User: The target is the anti-sigma F factor antagonist from Clostridia: MKFIFDKQGDTLIVHMQGELDHHSSVSFRNALEGMINKTNAKKLLLDFKGVPFMDSSGVGVIIGRYKSISQRGGQVWVTNLSPQVKKVMEVSGLFNIIKVRK
The starting antibody Fv is: VH: QVQLVQSGAEVKKPGASVKVSCKASGYTFDEYAINWVRQAPGQGLEWMGWIFHIGGITNYAQKVQGRVTMTADTSTSTAYMDLRSLRSDDTAVYYCARPGDNPDGGGMAVWGQGTTVTVSS VL: DIVMTQTPLSLSVTPGQPASISCKSSQSLLTKLGNNRLYWYLQKPGQPPQLLIYKASNRASGVPDRFSGSGSGTDFTLKISRVEAEDVGIYYCMQGYSESPTFGQGTKVEIK

Predicted starting complex, target first:
């Protein structure tokens, strides 16, 4: 898993590449939490353009960052979802707490 | 040392409910899915669902949808599986399991010892 | 659900001889990035299952190198180069491709 952070105002944008599974979820969780704390971001946009596969471990990372951002009064969006990733998010109920952006 | 320790054996009548516990130690409980897998006598493994404590997020197997509730208590690092309206074919060993920490993870690398649930009239 | 089919269902092996177990899925387990979401477990008598192989061909920590996994897409194989007494038990393949993991029926390996 590779990821590039881009900050625009209070929004942290994360461009990801690879599969979001247990291994990549641990490293991604650590890096993302560090950037949220460093930038004090209140809005998180996760770009899945480079992520064709996600498992249940990826769900956990997204939920954890949702909780972190929500405690700051912020919001989490996702964009560019593959059909497989979208299905995982639908089945897990993630769309009840996060938003799809364009 | 990562461990999952389950509650003891249960004997139930048809129509009752059972709640199996799975106490986690040696890792950050909130960051891993706890899977529940059962095994009827002389039969193979059947996945029942998973839970993440954060957000109350669950995913249940269709066969048990509507009869199962998975919960967790962060203060005790304990996951629970509650199966209602028990039938004789729910007789099984119930396991909790979580993913491993290995670099290429996925799969269920850490298992509880199992909890035997017997449903008989 | 993805159906996982194992053959044989039972295998009797002379100690020191090889063993081979086949697992076939009803649909491909290969991701677009080339990862096969196929896993092998061993359940020894009276014990919970233990992970042997992840992503079709990678040994889990502490698993002896006499165990090897191979295959891609829908057809997968677990090989034991020299069966030892401690290898007795039931072997399961599992798919982790869909949101609902499913297991094969199991292959019982015993020493003759």
């Amino acid at each position: 898993m590779k990821f590039i952070f881009d900050k625009q105002g209070d929004t942290l944008i994360v461009h990801m590449q690879g599969e979001l599974d247990h291994h990549s979820s641990v490293s991604f969780r650590n890096a993302l939490e560090g950037m949220i704390n460093k930038t004090n971001a209140k809005k998180l946009l996760l770009d899945f353009k480079g992520v064709p596969f996600m498992d249940s471990s990826g769900v956990g990372v997204i939920i954890g960052r949702y909780k972190s951002i929500s405690q700051r009064g912020g919001q989490v969006w996702v964009t560019n979802l593959s059909p497989q990733v979208k299905k995982v998010m639908e089945v897990s109920g993630l769309f009840n707490i996060i938003k799809v952006r364009k | 040392q990562v461990q999952l320790v389950q509650s003891g054996a249960e004997v139930k009548k048809p129509g009752a409910s059972v709640k199996v516990s799975c106490k986690a130690s040696g890792y950050t409980f909130d960051e891993y899915a706890i899977n529940w897998v059962r095994q009827a006598p002389g039969q193979g493994l059947e996945w029942m669902g998973w839970i993440f404590h954060i957000g109350g997020i669950t995913n249940y197997a269709q066969k048990v949808q509507g009869r199962v509730t998975m919960t967790a208590d962060t203060s005790t690092s304990t996951a629970y599986m509650d199966l209602r309206s028990l039938r004789s074919d729910d007789t099984a060993v119930y396991y909790c399991a979580r993913p491993g920490d290995n670099p290429d993870g996925g799969g269920m690398a850490v298992w509880g010892q199992g909890t035997t649930v017997t449903v008989s009239s | 659900d993805i159906v996982m089919t194992q053959t044989p269902l039972s295998l009797s092996v002379t100690p020191g001889q090889p063993a081979s177990i086949s697992c076939k899925s009803s649909q491909s387990l290969l991701t677009k990035l080339g990862n096969n979401r196929l896993y092998w477990y061993l359940q020894k008598p009276g014990q919970p299952p233990q992970l042997l192989i992840y992503k079709a061909s990678n040994r889990a920590s502490g698993v002896p190198d006499r165990f090897s996994g191979s295959g891609s897409g829908t057809d997968f194989t677990l090989k034991i180069s020299r069966v030892e007494a401690e290898d007795v038990g039931i072997y399961y393949c599992m798919q982790g491709y869909s949101e609902s993991p499913t297991f094969g029926q199991g292959t019982k390996v015993e020493i003759k």
All structures and binding outcomes here are computer predictions, not measurements.

With each chain numbered sequentially, light-chain L33 rests against target G18, E19 and P52. Might the L33W variant be expected to bind more poorly?

Expert: Yes, far poorer binding is expected. No reliable pose emerges, so contacts cannot explain it, but tryptophan may be too bulky for these target loops.

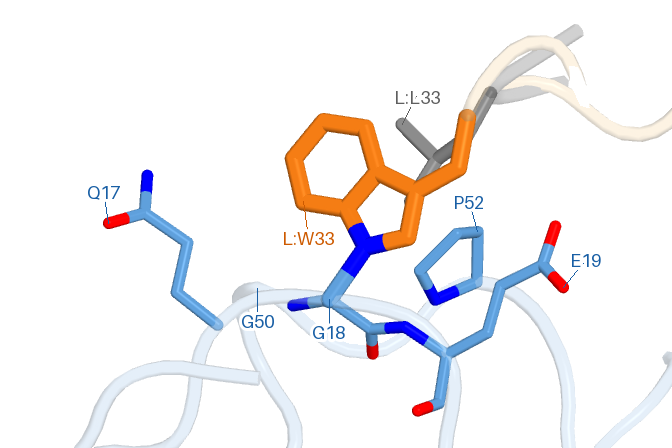
Light-chain L33W near target G18, E19 and P52, with the old side chain gray, the new one orange and the target's residues blue. These views use one predicted model apiece and draw its polar contacts as dashes; the text follows the consensus of the predictions, so the two can differ.

User: Heavy-chain G55, in CDR-H2, has no consistent target contact. Does G55F favour binding or disfavour it?

Expert: Neither, by prediction. The ring reaches target I63, Y66 and I97, but heavy-chain G100 loses its backbone hydrogen bond to target H22, perhaps cancelling the benefit.

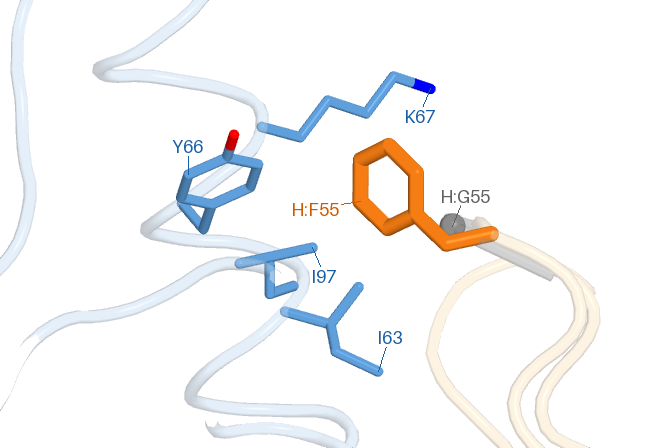
Heavy-chain G55F near target I63, Y66 and I97.

User: Heavy-chain F52 lies against target V59, G60 and I63. Predict the outcome of F52I on complex formation.

Expert: Complex formation is predicted to be favoured, and this variant becomes the incumbent. Isoleucine meets target S56, V59 and G60. Heavy-chain W50 leaves target S92 and light-chain R37 loses its salt bridge to target D55, so the gain may reflect a smaller, branched side chain fitting this helix better.

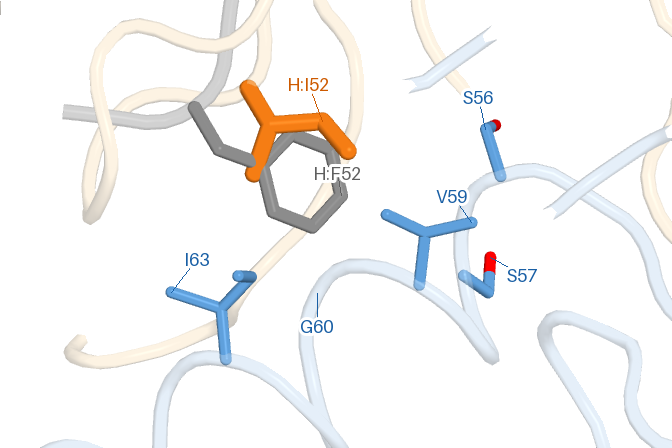
Heavy-chain F52I near target S56, V59, G60 and I63.

User: Heavy-chain A33 grazes target S56, while light-chain T31 hydrogen-bonds to target E19 and touches F53. Is the variant with heavy-chain A33Q and light-chain T31R predicted to be the better binder?

Expert: No, predicted far worse, with no dependable pose. Either longer side chain could crowd the interface, and their effects cannot be separated.

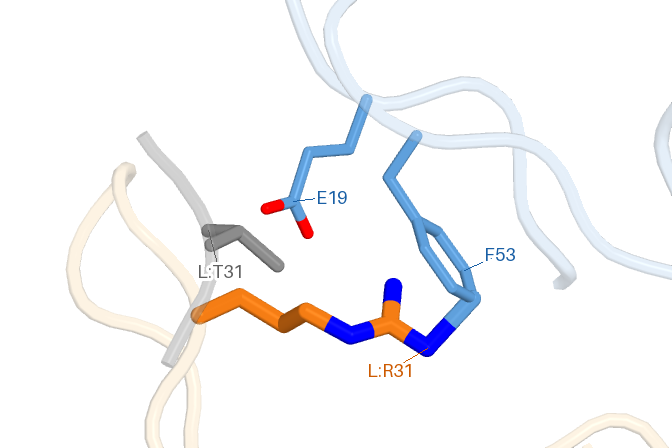
Light-chain T31R near target E19 and F53.

User: Heavy-chain G55 now brushes target I63 and K67, and heavy-chain I57 contacts target I63 and S92. Does G55Y with I57F hurt binding?

Expert: Yes, it hurts predicted binding. Both rings meet target I63, and the phenylalanine adds target L94 and I97. Among other shifts, heavy-chain D30 gains a salt bridge to target K67, while heavy-chain G100 loses its bond to target H22. Together the rings may push the antibody out of register.

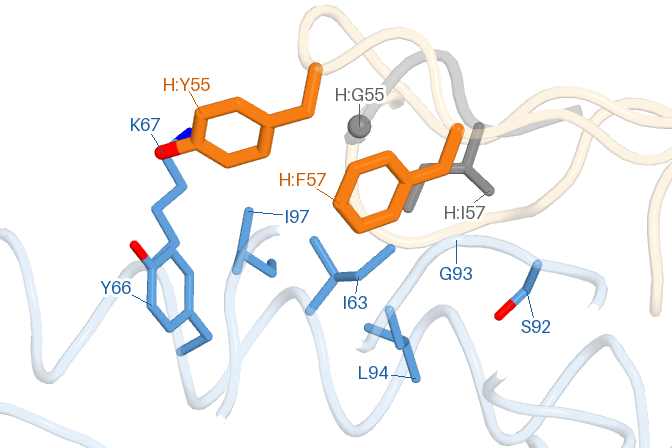
Heavy-chain G55Y and I57F near target I63, L94 and I97.

User: Heavy-chain I54 touches target I63 and K67, with a backbone hydrogen bond to the latter. What is the net effect of I54D?

Expert: No net effect is predicted. Aspartate forms a salt bridge with target K67, plausibly offsetting the lost hydrophobic contact. Elsewhere, the heavy chain gains contacts with target I63 and S92 but loses some with H22 and H23.

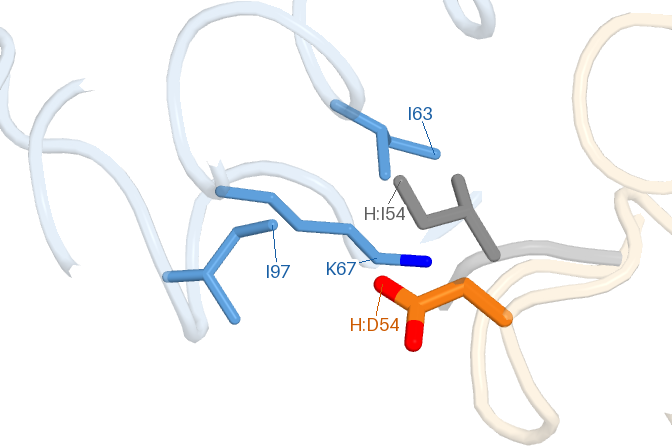
Heavy-chain I54D near target I63 and K67, with the old binder overlaid on the new pose.

User: Heavy-chain F29, in CDR-H1, makes no lasting target contact. Might the F29N variant be expected to bind more poorly?

Expert: No; it is expected to bind far better, and becomes the incumbent. Asparagine only grazes target R29, which hardly explains the gain. Heavy-chain N102 acquires a backbone hydrogen bond to target H22, so removing the ring may let neighbouring loops settle differently.

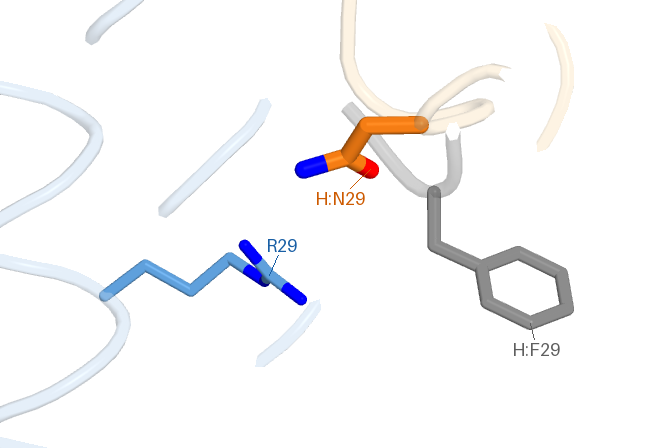
Heavy-chain F29N near target R29.

User: Light-chain K55, in CDR-L2, forms a salt bridge with target D21. Does K55I favour binding or disfavour it?

Expert: Neither, the prediction suggests. Isoleucine has no regular target partner. The bridge may be dispensable because light-chain R37 also pairs with target D21.

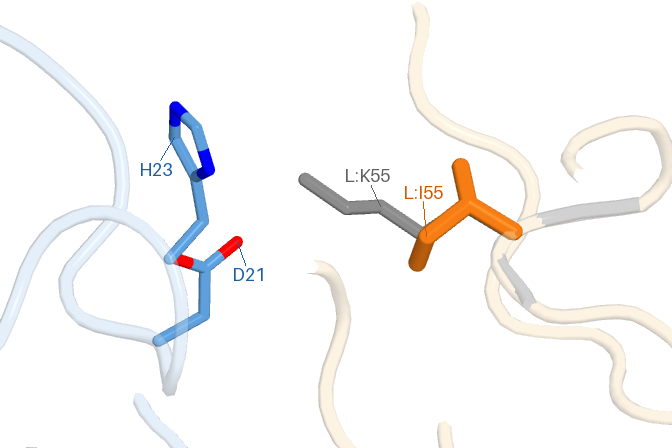
Light-chain K55I near target D21 and H23.

User: Heavy-chain G100, in CDR-H3, hydrogen-bonds through its backbone to target H22. Predict the outcome of G100R.

Expert: It is predicted to leave complex formation unaffected. Arginine keeps that bond and adds no contact, so the backbone is probably what counts here.

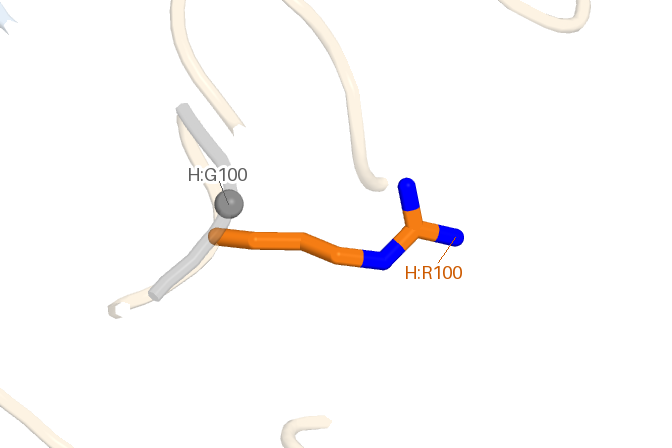
Heavy-chain G100R, with no target residue close enough to draw.

User: Light-chain T31 contacts target E19 and F53, while light-chain R37 forms salt bridges with target E19 and D21 and touches F53. Is the T31Y plus R37Y variant predicted to be the better binder?

Expert: No, predicted worse. Light-chain Y31 leaves target E19 and lies against P52, F53 and Q84. Light-chain Y37 keeps its partners, but hydrogen bonds replace the salt bridges. Weaker pairing with this acidic patch may be responsible, though this variant isolates neither substitution.

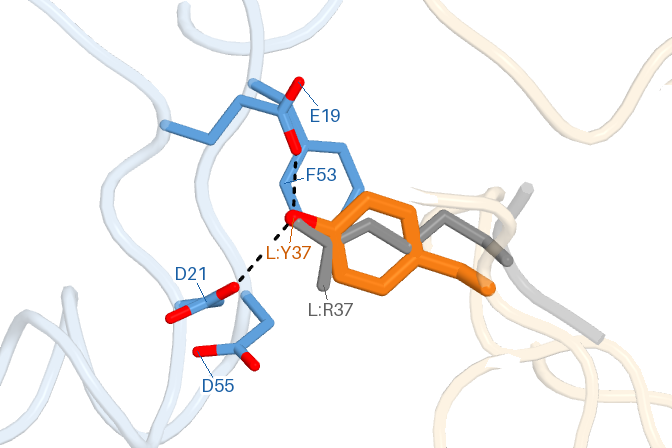
Light-chain R37Y near target E19, D21 and F53.

User: Heavy-chain G105 just skims target H22. Does G105I hurt binding?

Expert: Yes, predicted binding suffers badly. Isoleucine still only skims target H22, and heavy-chain P103 loses contact with target H23. CDR-H3 may need glycine's small size or backbone freedom here.

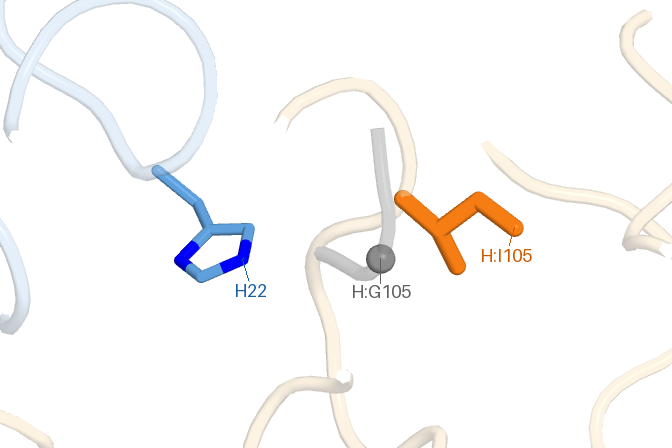
Heavy-chain G105I near target H22.

User: Heavy-chain G106 also lightly touches target H22. What is the net effect of giving the incumbent G106A?

Expert: No net effect is expected. Alanine sits more fully against target H22, so a methyl group apparently fits without adding much.

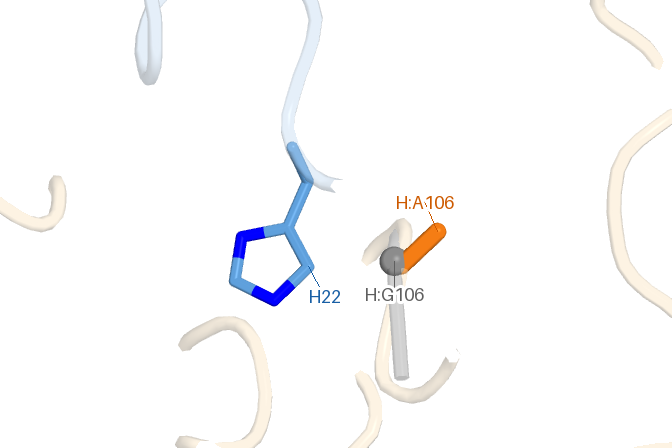
Heavy-chain G106A near target H22.

User: Heavy-chain I57 rests on target I63 and S92, while light-chain L29 has no stable target contact. Might heavy-chain I57S with light-chain L29V be expected to bind more poorly?

Expert: No; better binding is predicted, and both substitutions join the incumbent. Serine hydrogen-bonds to the backbone of target S92, while valine still lacks a steady partner. A small hydroxyl side chain may suit this helix end, but an indirect contribution from valine cannot be excluded.

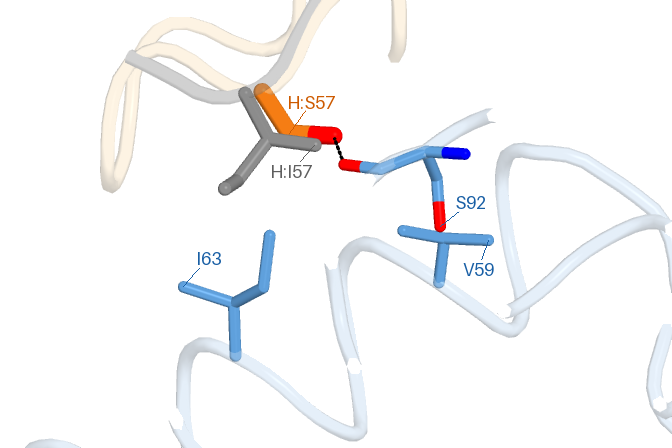
Heavy-chain I57S near target V59, I63 and S92.

User: Light-chain Y97, in CDR-L3, leans on target F53 and makes a backbone hydrogen bond to target Q84. Does Y97V favour binding or disfavour it?

Expert: Neither, as modelled. Valine scarcely reaches either residue, suggesting these contacts contribute little.

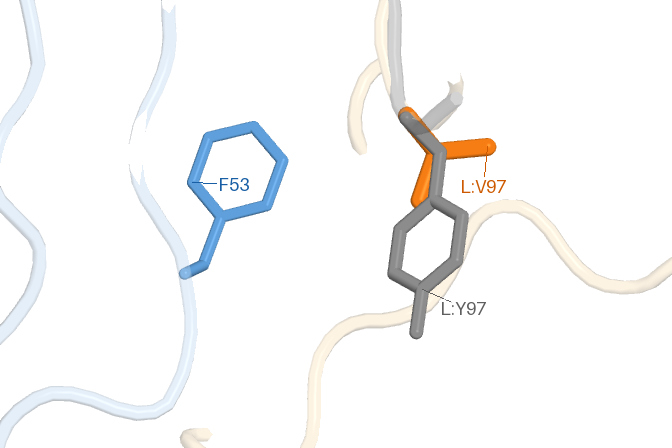
Light-chain Y97V near target F53.

User: Heavy-chain I34, in CDR-H1, has no persistent target contact. Predict the outcome of I34T.

Expert: Complex formation is predicted to be unaffected, probably because threonine also stays out of the interface. Heavy-chain I52 regains contact with target S56, without evident benefit.

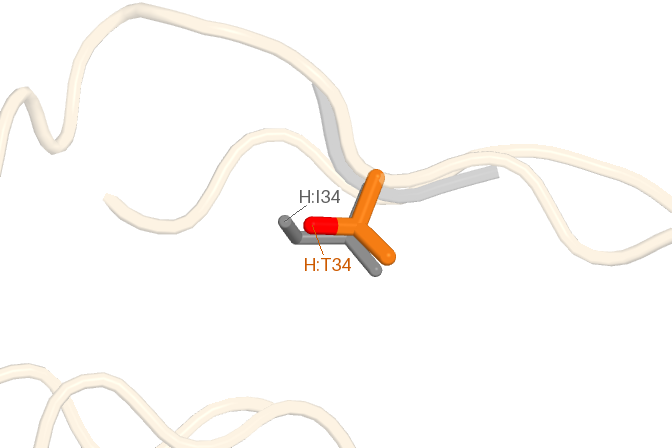
Heavy-chain I34T, with no target residue near enough to show.

User: Light-chain T31 hydrogen-bonds to target E19 and nestles against F53. Is the variant with T31Y alone predicted to be the better binder?

Expert: No, predicted far worse. Tyrosine again meets target P52, F53 and Q84, and light-chain Y97 loses its contacts with the last two. Since light-chain Y97V is tolerated, the likelier causes are added bulk and the lost bond to target E19.

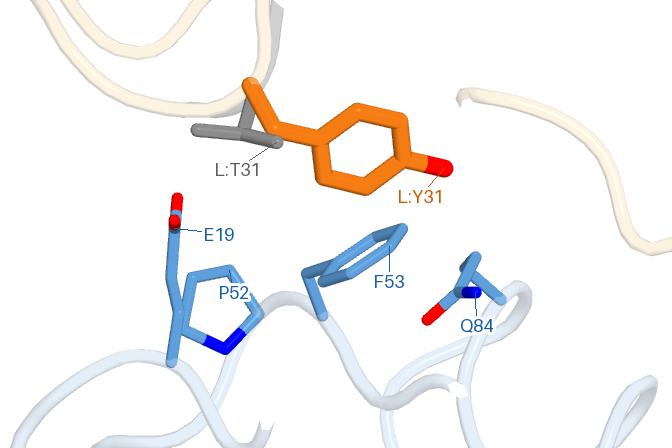
Light-chain T31Y near target E19, P52, F53 and Q84.

User: At that same threonine, against target E19 and F53, does light-chain T31K hurt binding?

Expert: Yes, a large loss is predicted. Despite its charge, lysine forms no salt bridge with target E19 and only brushes P52 and Q84. Light-chain K32 and L33 lose contacts, although light-chain N35 gains a backbone hydrogen bond to target E19. The site seems to need a short side chain more than a positive one.

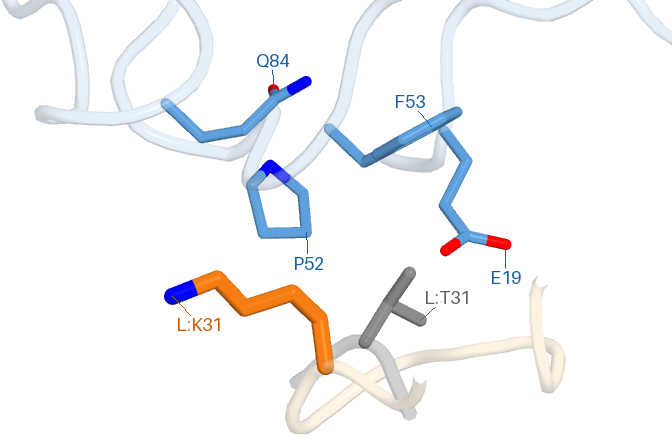
Light-chain T31K near target E19, P52, F53 and Q84.

User: Which design is best overall?

Expert: The incumbent carrying heavy-chain F29N, F52I and I57S with light-chain L29V, predicted to bind far better than the start through a confidently modelled interface. Its sequence is: VH: QVQLVQSGAEVKKPGASVKVSCKASGYTNDEYAINWVRQAPGQGLEWMGWIIHIGGSTNYAQKVQGRVTMTADTSTSTAYMDLRSLRSDDTAVYYCARPGDNPDGGGMAVWGQGTTVTVSS VL: DIVMTQTPLSLSVTPGQPASISCKSSQSVLTKLGNNRLYWYLQKPGQPPQLLIYKASNRASGVPDRFSGSGSGTDFTLKISRVEAEDVGIYYCMQGYSESPTFGQGTKVEIK

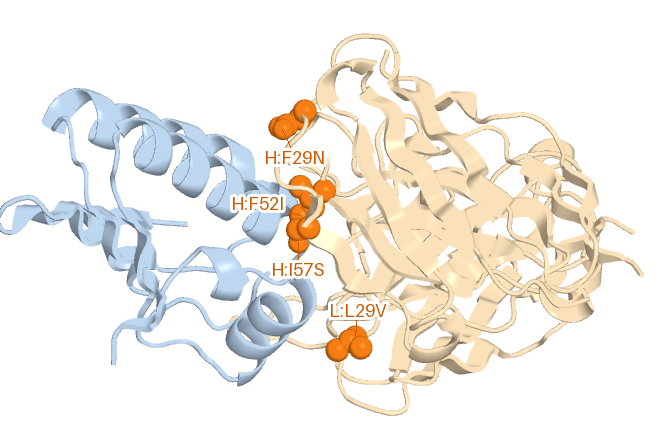
The final complex, with the target pale blue, the binder pale orange and side chains that differ from the start as orange spheres.

User: What does this target want from a binder?

Expert: At the target loops bearing E19, D21 and F53, the predictions favour compact light-chain CDR-L1 residues: a short hydrogen-bonding T31 and an aliphatic L33. Light-chain N35 and positively charged R37 also engage the acidic patch, though neither is varied alone.

Along the target helix bearing V59, G60 and I63, they favour branched aliphatic heavy-chain I52 beside W50. Small, polar heavy-chain S57 near target S92 is favoured together with light-chain V29. Target H22 is held largely by CDR-H3 backbone hydrogen bonds, with glycine preferred to isoleucine at heavy-chain 105. Polar heavy-chain N29 appears to help indirectly.

Heavy-chain 34, 54, 100 and 106 and light-chain 55 and 97 tolerate the substitutions tried. The predictions argue against long or bulky side chains at light-chain 31, tryptophan at light-chain 33, bulk at heavy-chain 105, and paired aromatic rings at heavy-chain 55 and 57.